Mutating a nanobody against an Asgard zinc ribbon protein

The target is a zinc ribbon domain-containing protein from the Asgard group, or possibly one domain of it: MDCPVCGRPIIENGEYCKYHDEANSNLYSSYEEWKKALPISWIEYLIEVEERKETGKWVKELIEYFRTIKSL

The starting binder is a 118-residue nanobody (VHH): QVQLQESGGGLVQAGGSLRLSCAASGTTSKISSGGWYRQAPGKERELVAGISLLGTTEYADSVKSRFTISRDNAKNTVYLQMNSLKPEDTAVYYCAARRIGDLPLLYWGQGTQVTVSS

Predicted structure:
């Protein structure tokens, strides 16, 4: 099975390759931390993460993928 | 850099009202999320109310229905309307905000004293 974001092999029992799987895990755990300090919706969070220049390429690719599947 | 300036604190009798303002200034001072924390003597700082860029709000249980958070994006300002004040609301109130593009960095004001006398 190929990663839906990039076409690399998917990790065992996963949805993504190892790079996008790690990016996905980091994206969700960072969201939980951001919510603790001040309110922010998932959509607002993704927009703000994508705007950061420090955000890695794999995270940006994953966010773009989420837009293509219309879950956002 | 964002600088936050609180105003509107002071001394008020129980049952009274105050309105706190937090104005953000500096280069590219657009706030994403903003809010208010408070710290009473001997207690940890706690979130009182917060508001996201698109208007999602959150309130501490102890202030629900009495406090209202709002924002004016044109003025880059967050407000806290505090009604039906109780002596237990006595604390230093701190503005907190995130700037678009600087996440996860959280900016803090210097604090404003609110004292509610019985």
């Amino acid at each position: 099975m190929d990663c839906p974001v990039c076409g690399r092999p998917i990790i065992e029992n996963g949805e993504y390759c190892k790079y996008h799987d790690e990016a996905n895990s980091n994206l969700y755990s960072s969201y939980e931390e951001w919510k603790k300090a001040l309110p922010i919706s998932w959509i607002e969070y993704l927009i703000e993460v994508e705007e950061r220049k420090e955000t890695g390429k794999w995270v940006k690719e994953l966010i773009e993928y989420f837009r293509t599947i219309k879950s956002l | 850099q964002v600088q936050l300036q609180e105003s509107g604190g002071g001394l008020v009798q129980a049952g009274g009202s105050l309105r706190l303002s937090c104005a953000a200034s500096g280069t590219t001072s657009k706030i994403s999320s903003g809010g208010w924390y408070r710290q009473a003597p001997g207690k940890e700082r706690e979130l009182v109310a917060g508001i996201s860029l698109l208007g999602t709000t959150e309130y501490a249980d102890s202030v629900k229905s009495r406090f209202t958070i709002s924002r004016d994006n044109a003025k880059n300002t967050v407000y806290l309307q505090m009604n039906s004040l109780k002596p237990e609301d006595t604390a230093v109130y701190y503005c907190a905000a995130r700037r678009i593009g600087d996440l996860p960095l959280l900016y803090w004001g210097q604090g404003t004293q609110v004292t509610v006398s019985s």

The site combines helix and loop. The target's Trp34, Ala37, Leu38, Pro39 and Ile40 offer nonpolar surface and accessible backbone, while its Glu44, Glu48 and Arg52 supply charged side chains. At the start, the nanobody's CDR1 meets Leu38, Pro39 and Glu48, its CDR2 meets Pro39 and Glu44, and its CDR3 reaches Trp34, Leu38, Glu48 and Arg52. Numbering is sequential along each chain and follows no antibody scheme.

All structures and effects described here come from computational prediction, and none has been confirmed by experiment. Each variant is built on and compared with the incumbent, meaning the best design so far.

1. L54K/A96Y changes the binder's Leu54 in CDR2, which lies against target Glu44 and hydrogen bonds to it through the backbone, and Ala96 in CDR3, which grazes target Leu38. The variant scores far below the starting design. No reliable pose emerges, so the new contacts are unknown. A lysine near a glutamate looks attractive on paper, but lost leucine packing or crowding by the tyrosine could outweigh that.

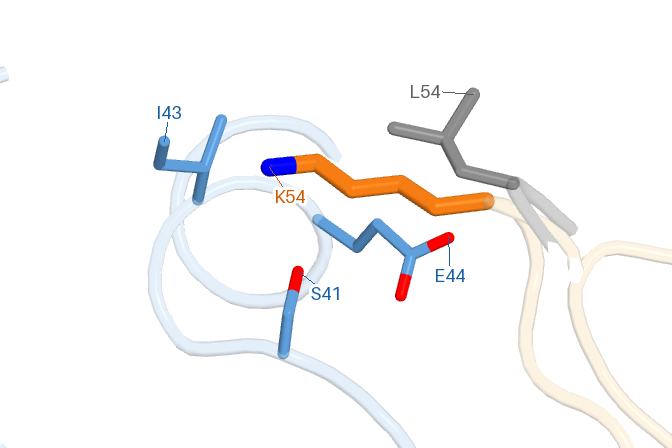
L54K is overlaid on the incumbent's pose near target Ser41, Ile43 and Glu44, with the old side chain gray, the new one orange and target residues blue. Only one of the repeated predictions is pictured each time, with dashes for its possible hydrogen bonds; the discussion ignores those that don't recur across predictions.

2. G35K/I51F enlarges two binder residues with only glancing contacts: Gly35 in CDR1, by target Leu38, and Ile51 in CDR2, by target Pro39. Predicted affinity decreases sharply, and the binder cannot be placed with confidence. A light contact need not mean spare room, and either larger side chain may fail to fit.

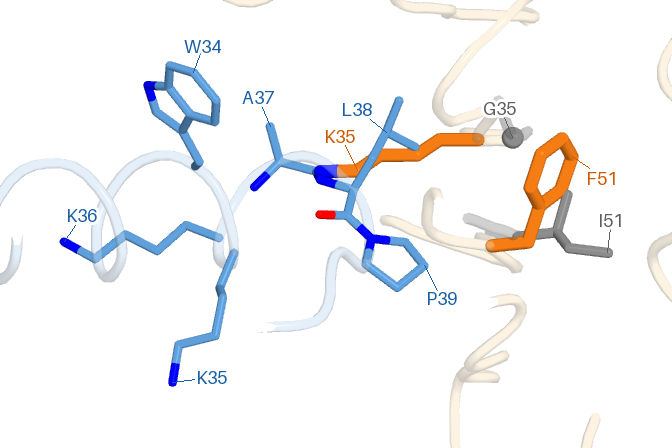
G35K/I51F is superimposed on the incumbent's pose beside the target stretch from Trp34 to Pro39.

3. L53R/R98F replaces Leu53 in CDR2, whose backbone bonds to target Glu44, and Arg98 in CDR3, which hydrogen bonds to the target backbone at Trp34 and Leu38. The pair is predicted to impair binding severely and gives no dependable pose. Phenylalanine cannot make arginine's side-chain hydrogen bonds, though the change at 53 could also be responsible.

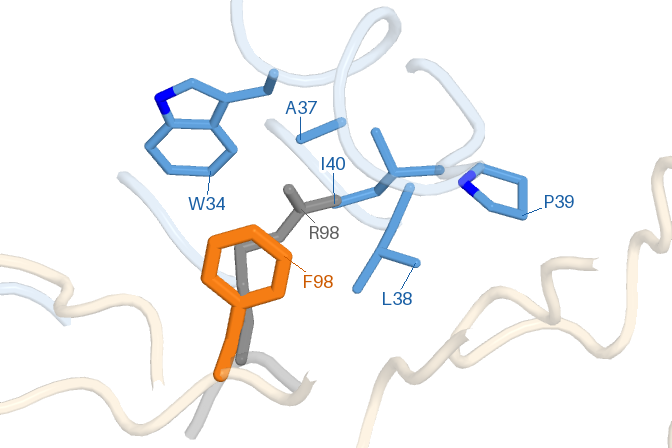
R98F is shown on the incumbent's pose with target Trp34, Ala37, Leu38, Pro39 and Ile40.

4. S32D/L53F alters Ser32 in CDR1, a hydrogen-bond partner of target Glu48, along with binder Leu53, bonded to target Glu44. It scores about level with the incumbent and is not kept. Asp32 rests against Glu48 without the hydrogen bond, while Phe53 preserves the backbone bond to Glu44. This suggests that the serine's bond is dispensable and that position 53 can accept an aromatic ring.

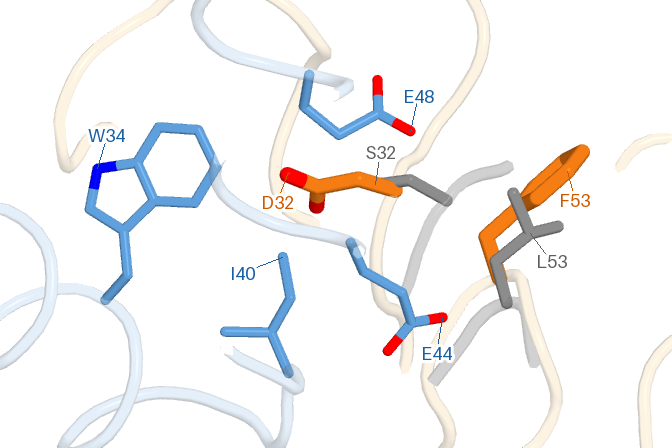
S32D/L53F appears with target Trp34, Ile40, Glu44 and Glu48.

5. G35I/L53K puts a branched side chain on binder Gly35, at the edge of target Leu38, and a positive charge on binder Leu53, the backbone partner of target Glu44. The result falls far below the incumbent, with no trustworthy pose. Both a charged and a nonpolar replacement of Gly35 have now fared badly, which hints at a size limit, although neither comes alone.

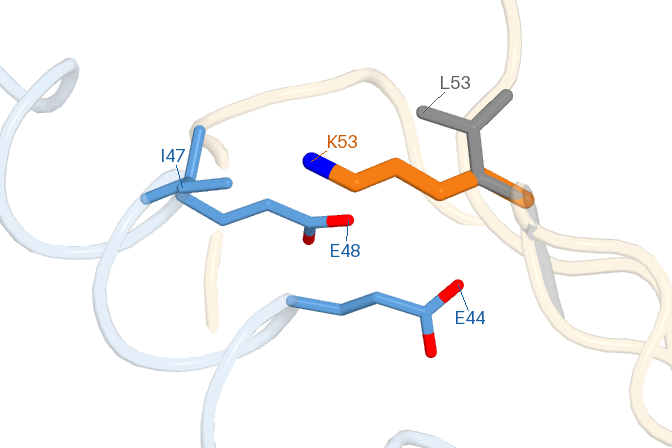
L53K is laid onto the incumbent's pose next to target Glu44, Ile47 and Glu48.

6. G35D/G55I replaces two binder glycines, Gly35 brushing target Leu38 and Gly55 in CDR2 brushing target Glu44. A large decrease in predicted affinity follows, and the binding geometry is uncertain. Glycine fits tight spaces and allows backbone angles that other residues resist, so either mutation might distort the nanobody's binding face.

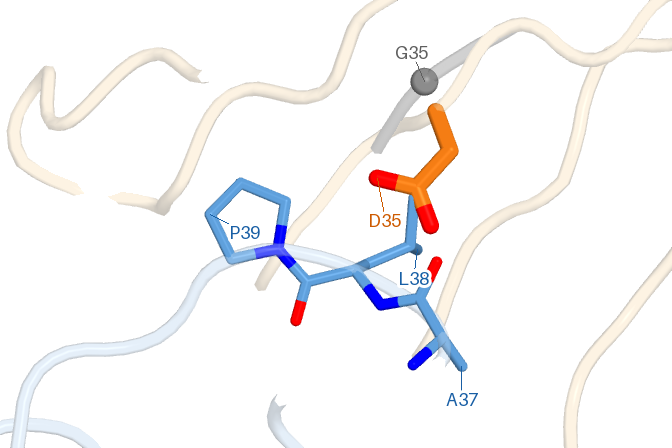
G35D is overlaid on the incumbent's pose by target Ala37, Leu38 and Pro39.

7. T56W/A97Y adds aromatic rings at Thr56 in CDR2, which skims target Pro39 and Glu44, and Ala97 in CDR3, which skims target Leu38. Predicted affinity is essentially unchanged, and the starting design stays. Trp56 now leans on target Ser41, while Tyr97 still hardly reaches Leu38. Laying a large ring against a small polar residue probably buries little useful surface.

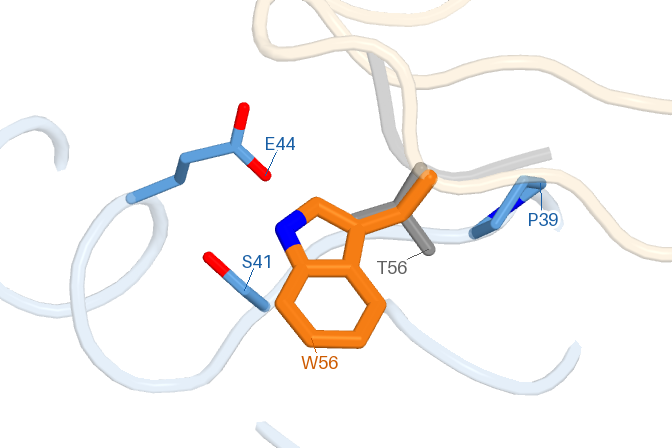
T56W is drawn with target Pro39, Ser41 and Glu44.

8. I51Y/R98G changes binder Ile51, marginally in touch with target Pro39, and binder Arg98, bonded to the backbone of target Trp34 and Leu38. This variant scores far below the incumbent and has no convincing pose. Both replacements of Arg98 accompany large losses, consistent with a useful arginine, but so do both aromatic replacements of Ile51.

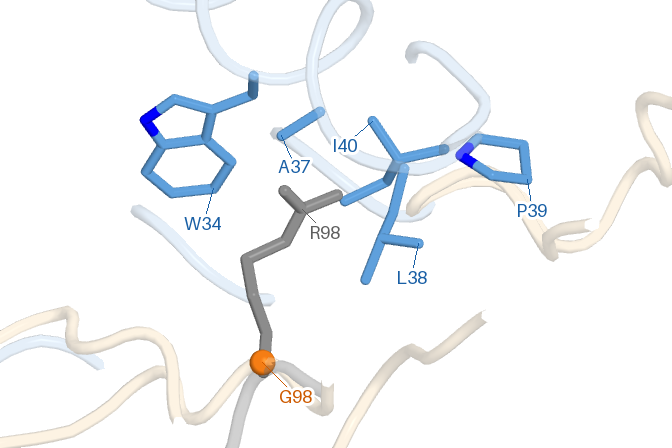
R98G is placed on the incumbent's pose with target Trp34 and Ala37 through Ile40.

9. L53W/A96E revisits binder Leu53, with its backbone bond to target Glu44, and binder Ala96, just within reach of target Leu38. Binding is predicted to be greatly impaired, and no contacts can be assigned with confidence. Since phenylalanine is tolerated at 53, a charge near the nonpolar Leu38 is a reasonable suspect, though tryptophan may simply be too large.

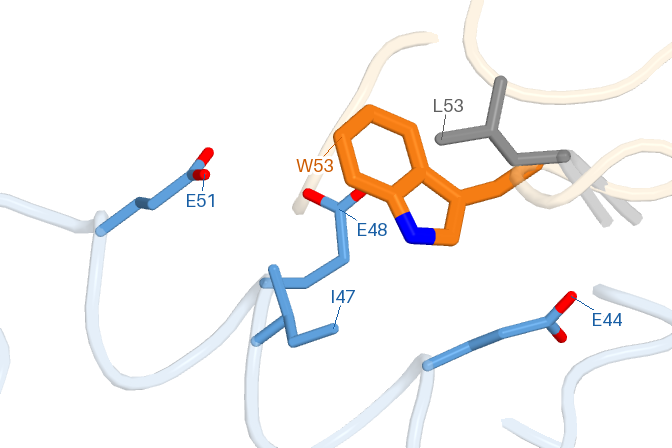
L53W is shown with target Glu44, Ile47, Glu48 and Glu51.

10. G34R/S52L mutates Gly34 in CDR1, which lightly contacts target Leu38, and Ser52 in CDR2, which hydrogen bonds to target Glu44. Predicted affinity drops steeply, leaving no reliable pose. Leucine lacks the hydroxyl that suits a carboxylate, and arginine needs far more space than glycine, so either could account for the loss.

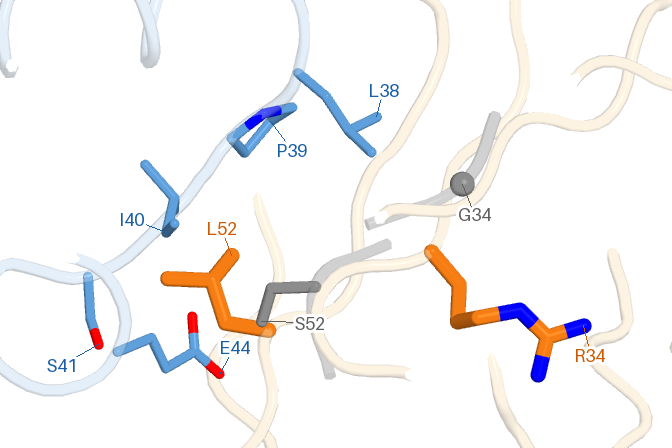
G34R/S52L appears beside target Leu38, Pro39, Ile40, Ser41 and Glu44.

11. G35R/A97S changes binder Gly35 and Ala97, both on the fringe of target Leu38. It scores far below the incumbent, which is still the starting design, and its placement is unresolved. Position 97 accepts tyrosine in variant 7, whereas every variant that replaces Gly35 does badly, so the arginine is the likelier cause.

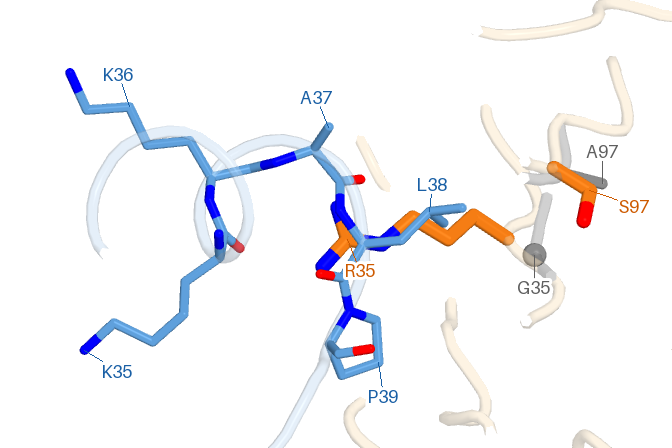
G35R/A97S is superimposed on the incumbent's pose along target Lys35 through Pro39.

12. E58W/L103M replaces Glu58 in CDR2, which rests on target Pro39, and Leu103 in CDR3, which contacts target Trp34 and Glu48 and makes a backbone bond to target Arg52. The pair is predicted to improve binding and becomes the incumbent. Trp58 stays on Pro39, and Met103 keeps both packing partners, though the Arg52 bond is absent from this model. Aromatic rings stack well on proline, making the tryptophan a plausible source of the gain, but the two mutations are not separated.

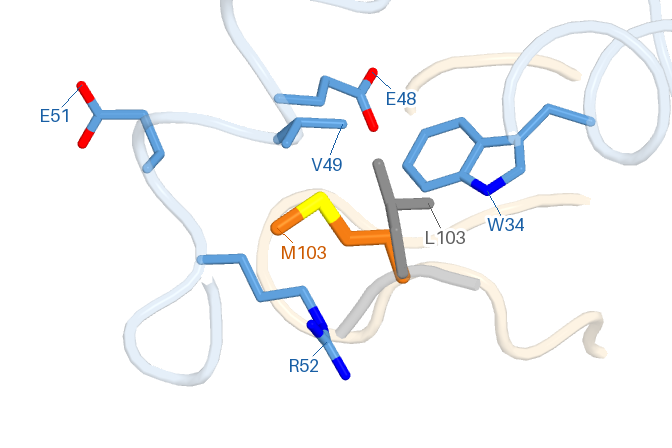
L103M is drawn among target Trp34, Glu48, Val49, Glu51 and Arg52.

13. I51T/L53I makes two CDR2 changes, at Ile51, which grazes target Pro39, and Leu53, whose backbone bonds to target Glu44. The variant scores below the new incumbent and is dropped. Thr51 and Ile53 make the same contacts as their predecessors, so the contacts do not explain the decrease.

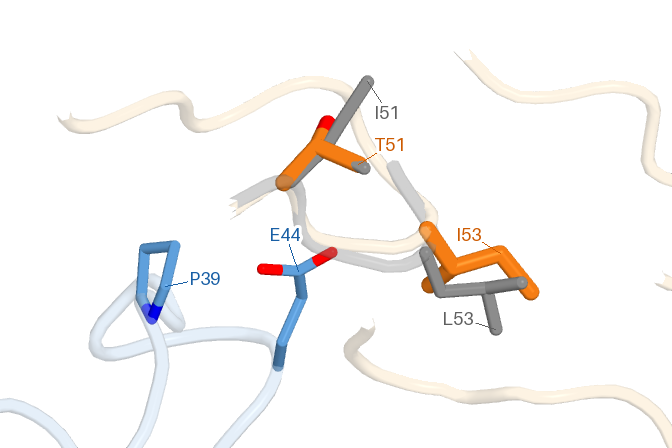
I51T/L53I is shown with target Pro39 and Glu44.

14. L54E/M103I alters binder Leu54, which both touches and bonds to target Glu44, and binder Met103, which lies against target Trp34 and Glu48. Predicted affinity decreases, so the incumbent stands. Ile103 retains its packing partners, and binder Gly101 gains a backbone bond to Glu48. The new glutamate hydrogen bonds to target Ser41 but sits close to Glu44, and the bonds from binder positions 52, 53 and 54 to Glu44 all disappear. Repulsion between the carboxylates probably disrupts this cluster.

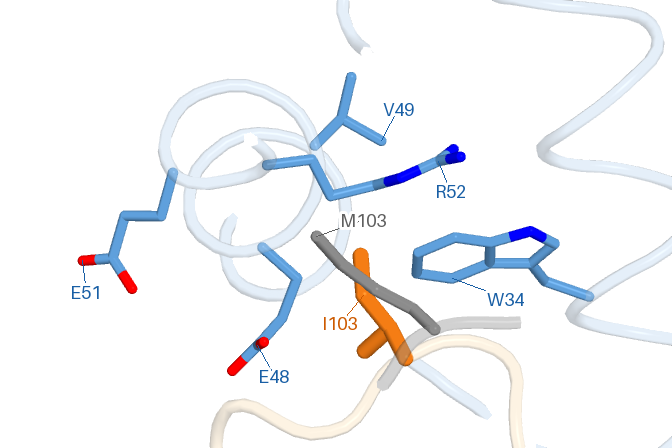
M103I appears with target Trp34, Glu48, Val49, Glu51 and Arg52.

15. S32L/R99F changes binder Ser32, which in this incumbent only brushes target Glu48, and Arg99 in CDR3, which has no consistent target contact. It scores above the incumbent, and both mutations are carried forward. Leu32 settles against target Ile40 and Glu48, Phe99 just reaches Glu48, and binder Gly101 gains a backbone bond to that glutamate. Meanwhile, binder Arg98 loses its bond to target Leu38, and binder Pro104 leaves target Trp34. The added nonpolar packing may outweigh those losses, though either mutation could be contributing.

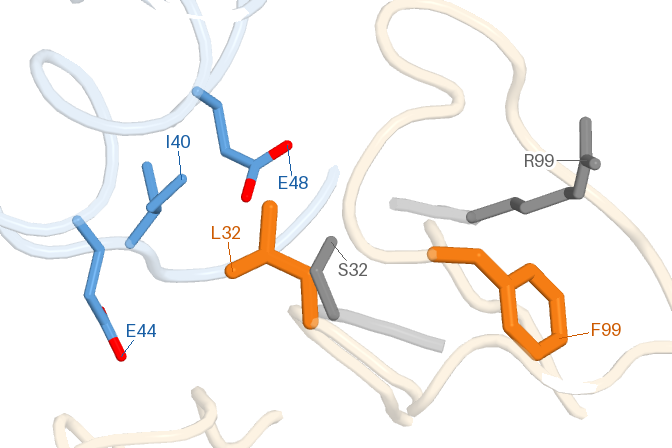
S32L/R99F is drawn beside target Ile40, Glu44 and Glu48.

16. D102L/M103L replaces Asp102 in CDR3, which has no stable partner, and restores leucine at binder Met103, which now has a backbone bond to target Arg52 as well as its contacts with Trp34 and Glu48. Predicted affinity increases greatly, making this the incumbent. The backbones of binder Leu102 and Phe99 bond to Arg52, Leu103 moves to target Glu54, and binder Leu105 covers Trp34, to which binder Arg98 no longer hydrogen bonds. CDR3 appears to reseat itself, perhaps helped by removing a negative charge near an acidic surface. Leu103 has different partners than it does at the start, so its role seems to depend on the surrounding loop.

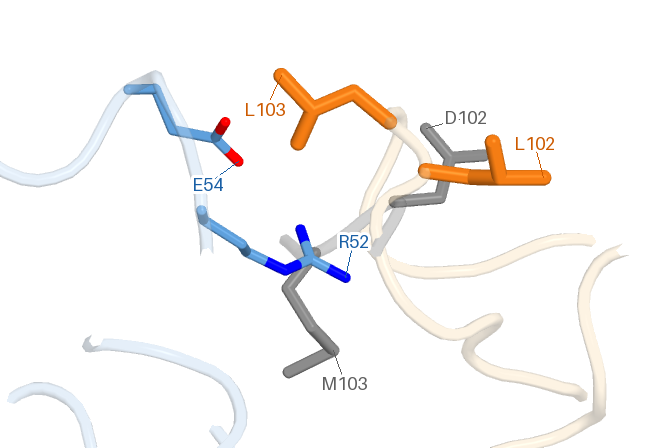
D102L/M103L is shown with target Arg52 and Glu54, with the previous binder laid onto the new pose.

17. W58E/G101P returns binder Trp58, which sits on target Pro39, to glutamate and replaces Gly101 in CDR3, whose backbone bonds to target Glu48. The variant scores far below the incumbent and is discarded. Glu58 still touches Pro39, while Pro101 makes a backbone bond to target Tyr45 and nestles against Tyr45, Glu48, Val49 and Arg52. Binder Leu32 and Ser33 gain contacts with target Trp34. However, Leu32 leaves target Ile40, and binder Leu102 and Leu103 lose their respective links to target Arg52 and Glu54. Proline is rigid and lacks a backbone NH, so it may force a less favorable loop arrangement despite its new contacts. Removing the tryptophan may also contribute.

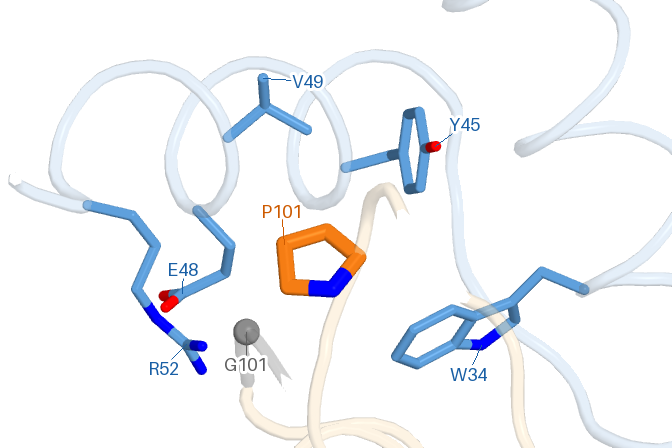
G101P appears with target Trp34, Tyr45, Glu48, Val49 and Arg52, with the previous binder laid onto the new pose.

The best design overall is variant 16, which carries S32L/E58W/R99F/D102L, with position 103 back at its original leucine. It scores far above the start and has a confidently predicted interface. Its sequence is: QVQLQESGGGLVQAGGSLRLSCAASGTTSKILSGGWYRQAPGKERELVAGISLLGTTWYADSVKSRFTISRDNAKNTVYLQMNSLKPEDTAVYYCAARFIGLLPLLYWGQGTQVTVSS

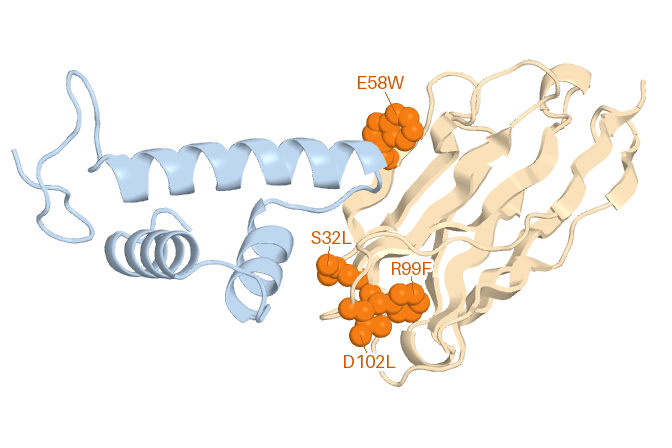
The whole final complex is shown with the target pale blue, the binder pale orange and the side chains that differ from the start as orange spheres.

For this target, the predictions favor a binder that covers the nonpolar patch with hydrophobic side chains: an aromatic at 58 on target Pro39, and leucines at 32 on Ile40, at 105 on Trp34 and at 106 on Ala37 and Leu38. Binder Ser33 and framework Tyr37 add hydrogen bonds to the target backbone at Pro39 and Ala37, respectively. Binder Arg98 seems worth keeping, although it ends up lying against Trp34 without its original hydrogen bonds.

The charged part of the site is met largely by the binder's backbone. Target Glu44 takes bonds from the small, polar Ser52 and the main chain of binder Leu53 and Leu54. In CDR3, the favored loop has glycine at 101 bonding to target Glu48, hydrophobic residues at 99 and 102 whose backbones bond to target Arg52, and leucine at 103 against target Glu54.

The predictions argue against an acid at binder position 54 and against the side chains tried in place of Gly35. More tentatively, they disfavor proline at 101, larger residues at 34, 55 and 96, and replacing Ile51 or Ser52. Because every variant changes two residues at once, each of these single-position preferences remains an inference.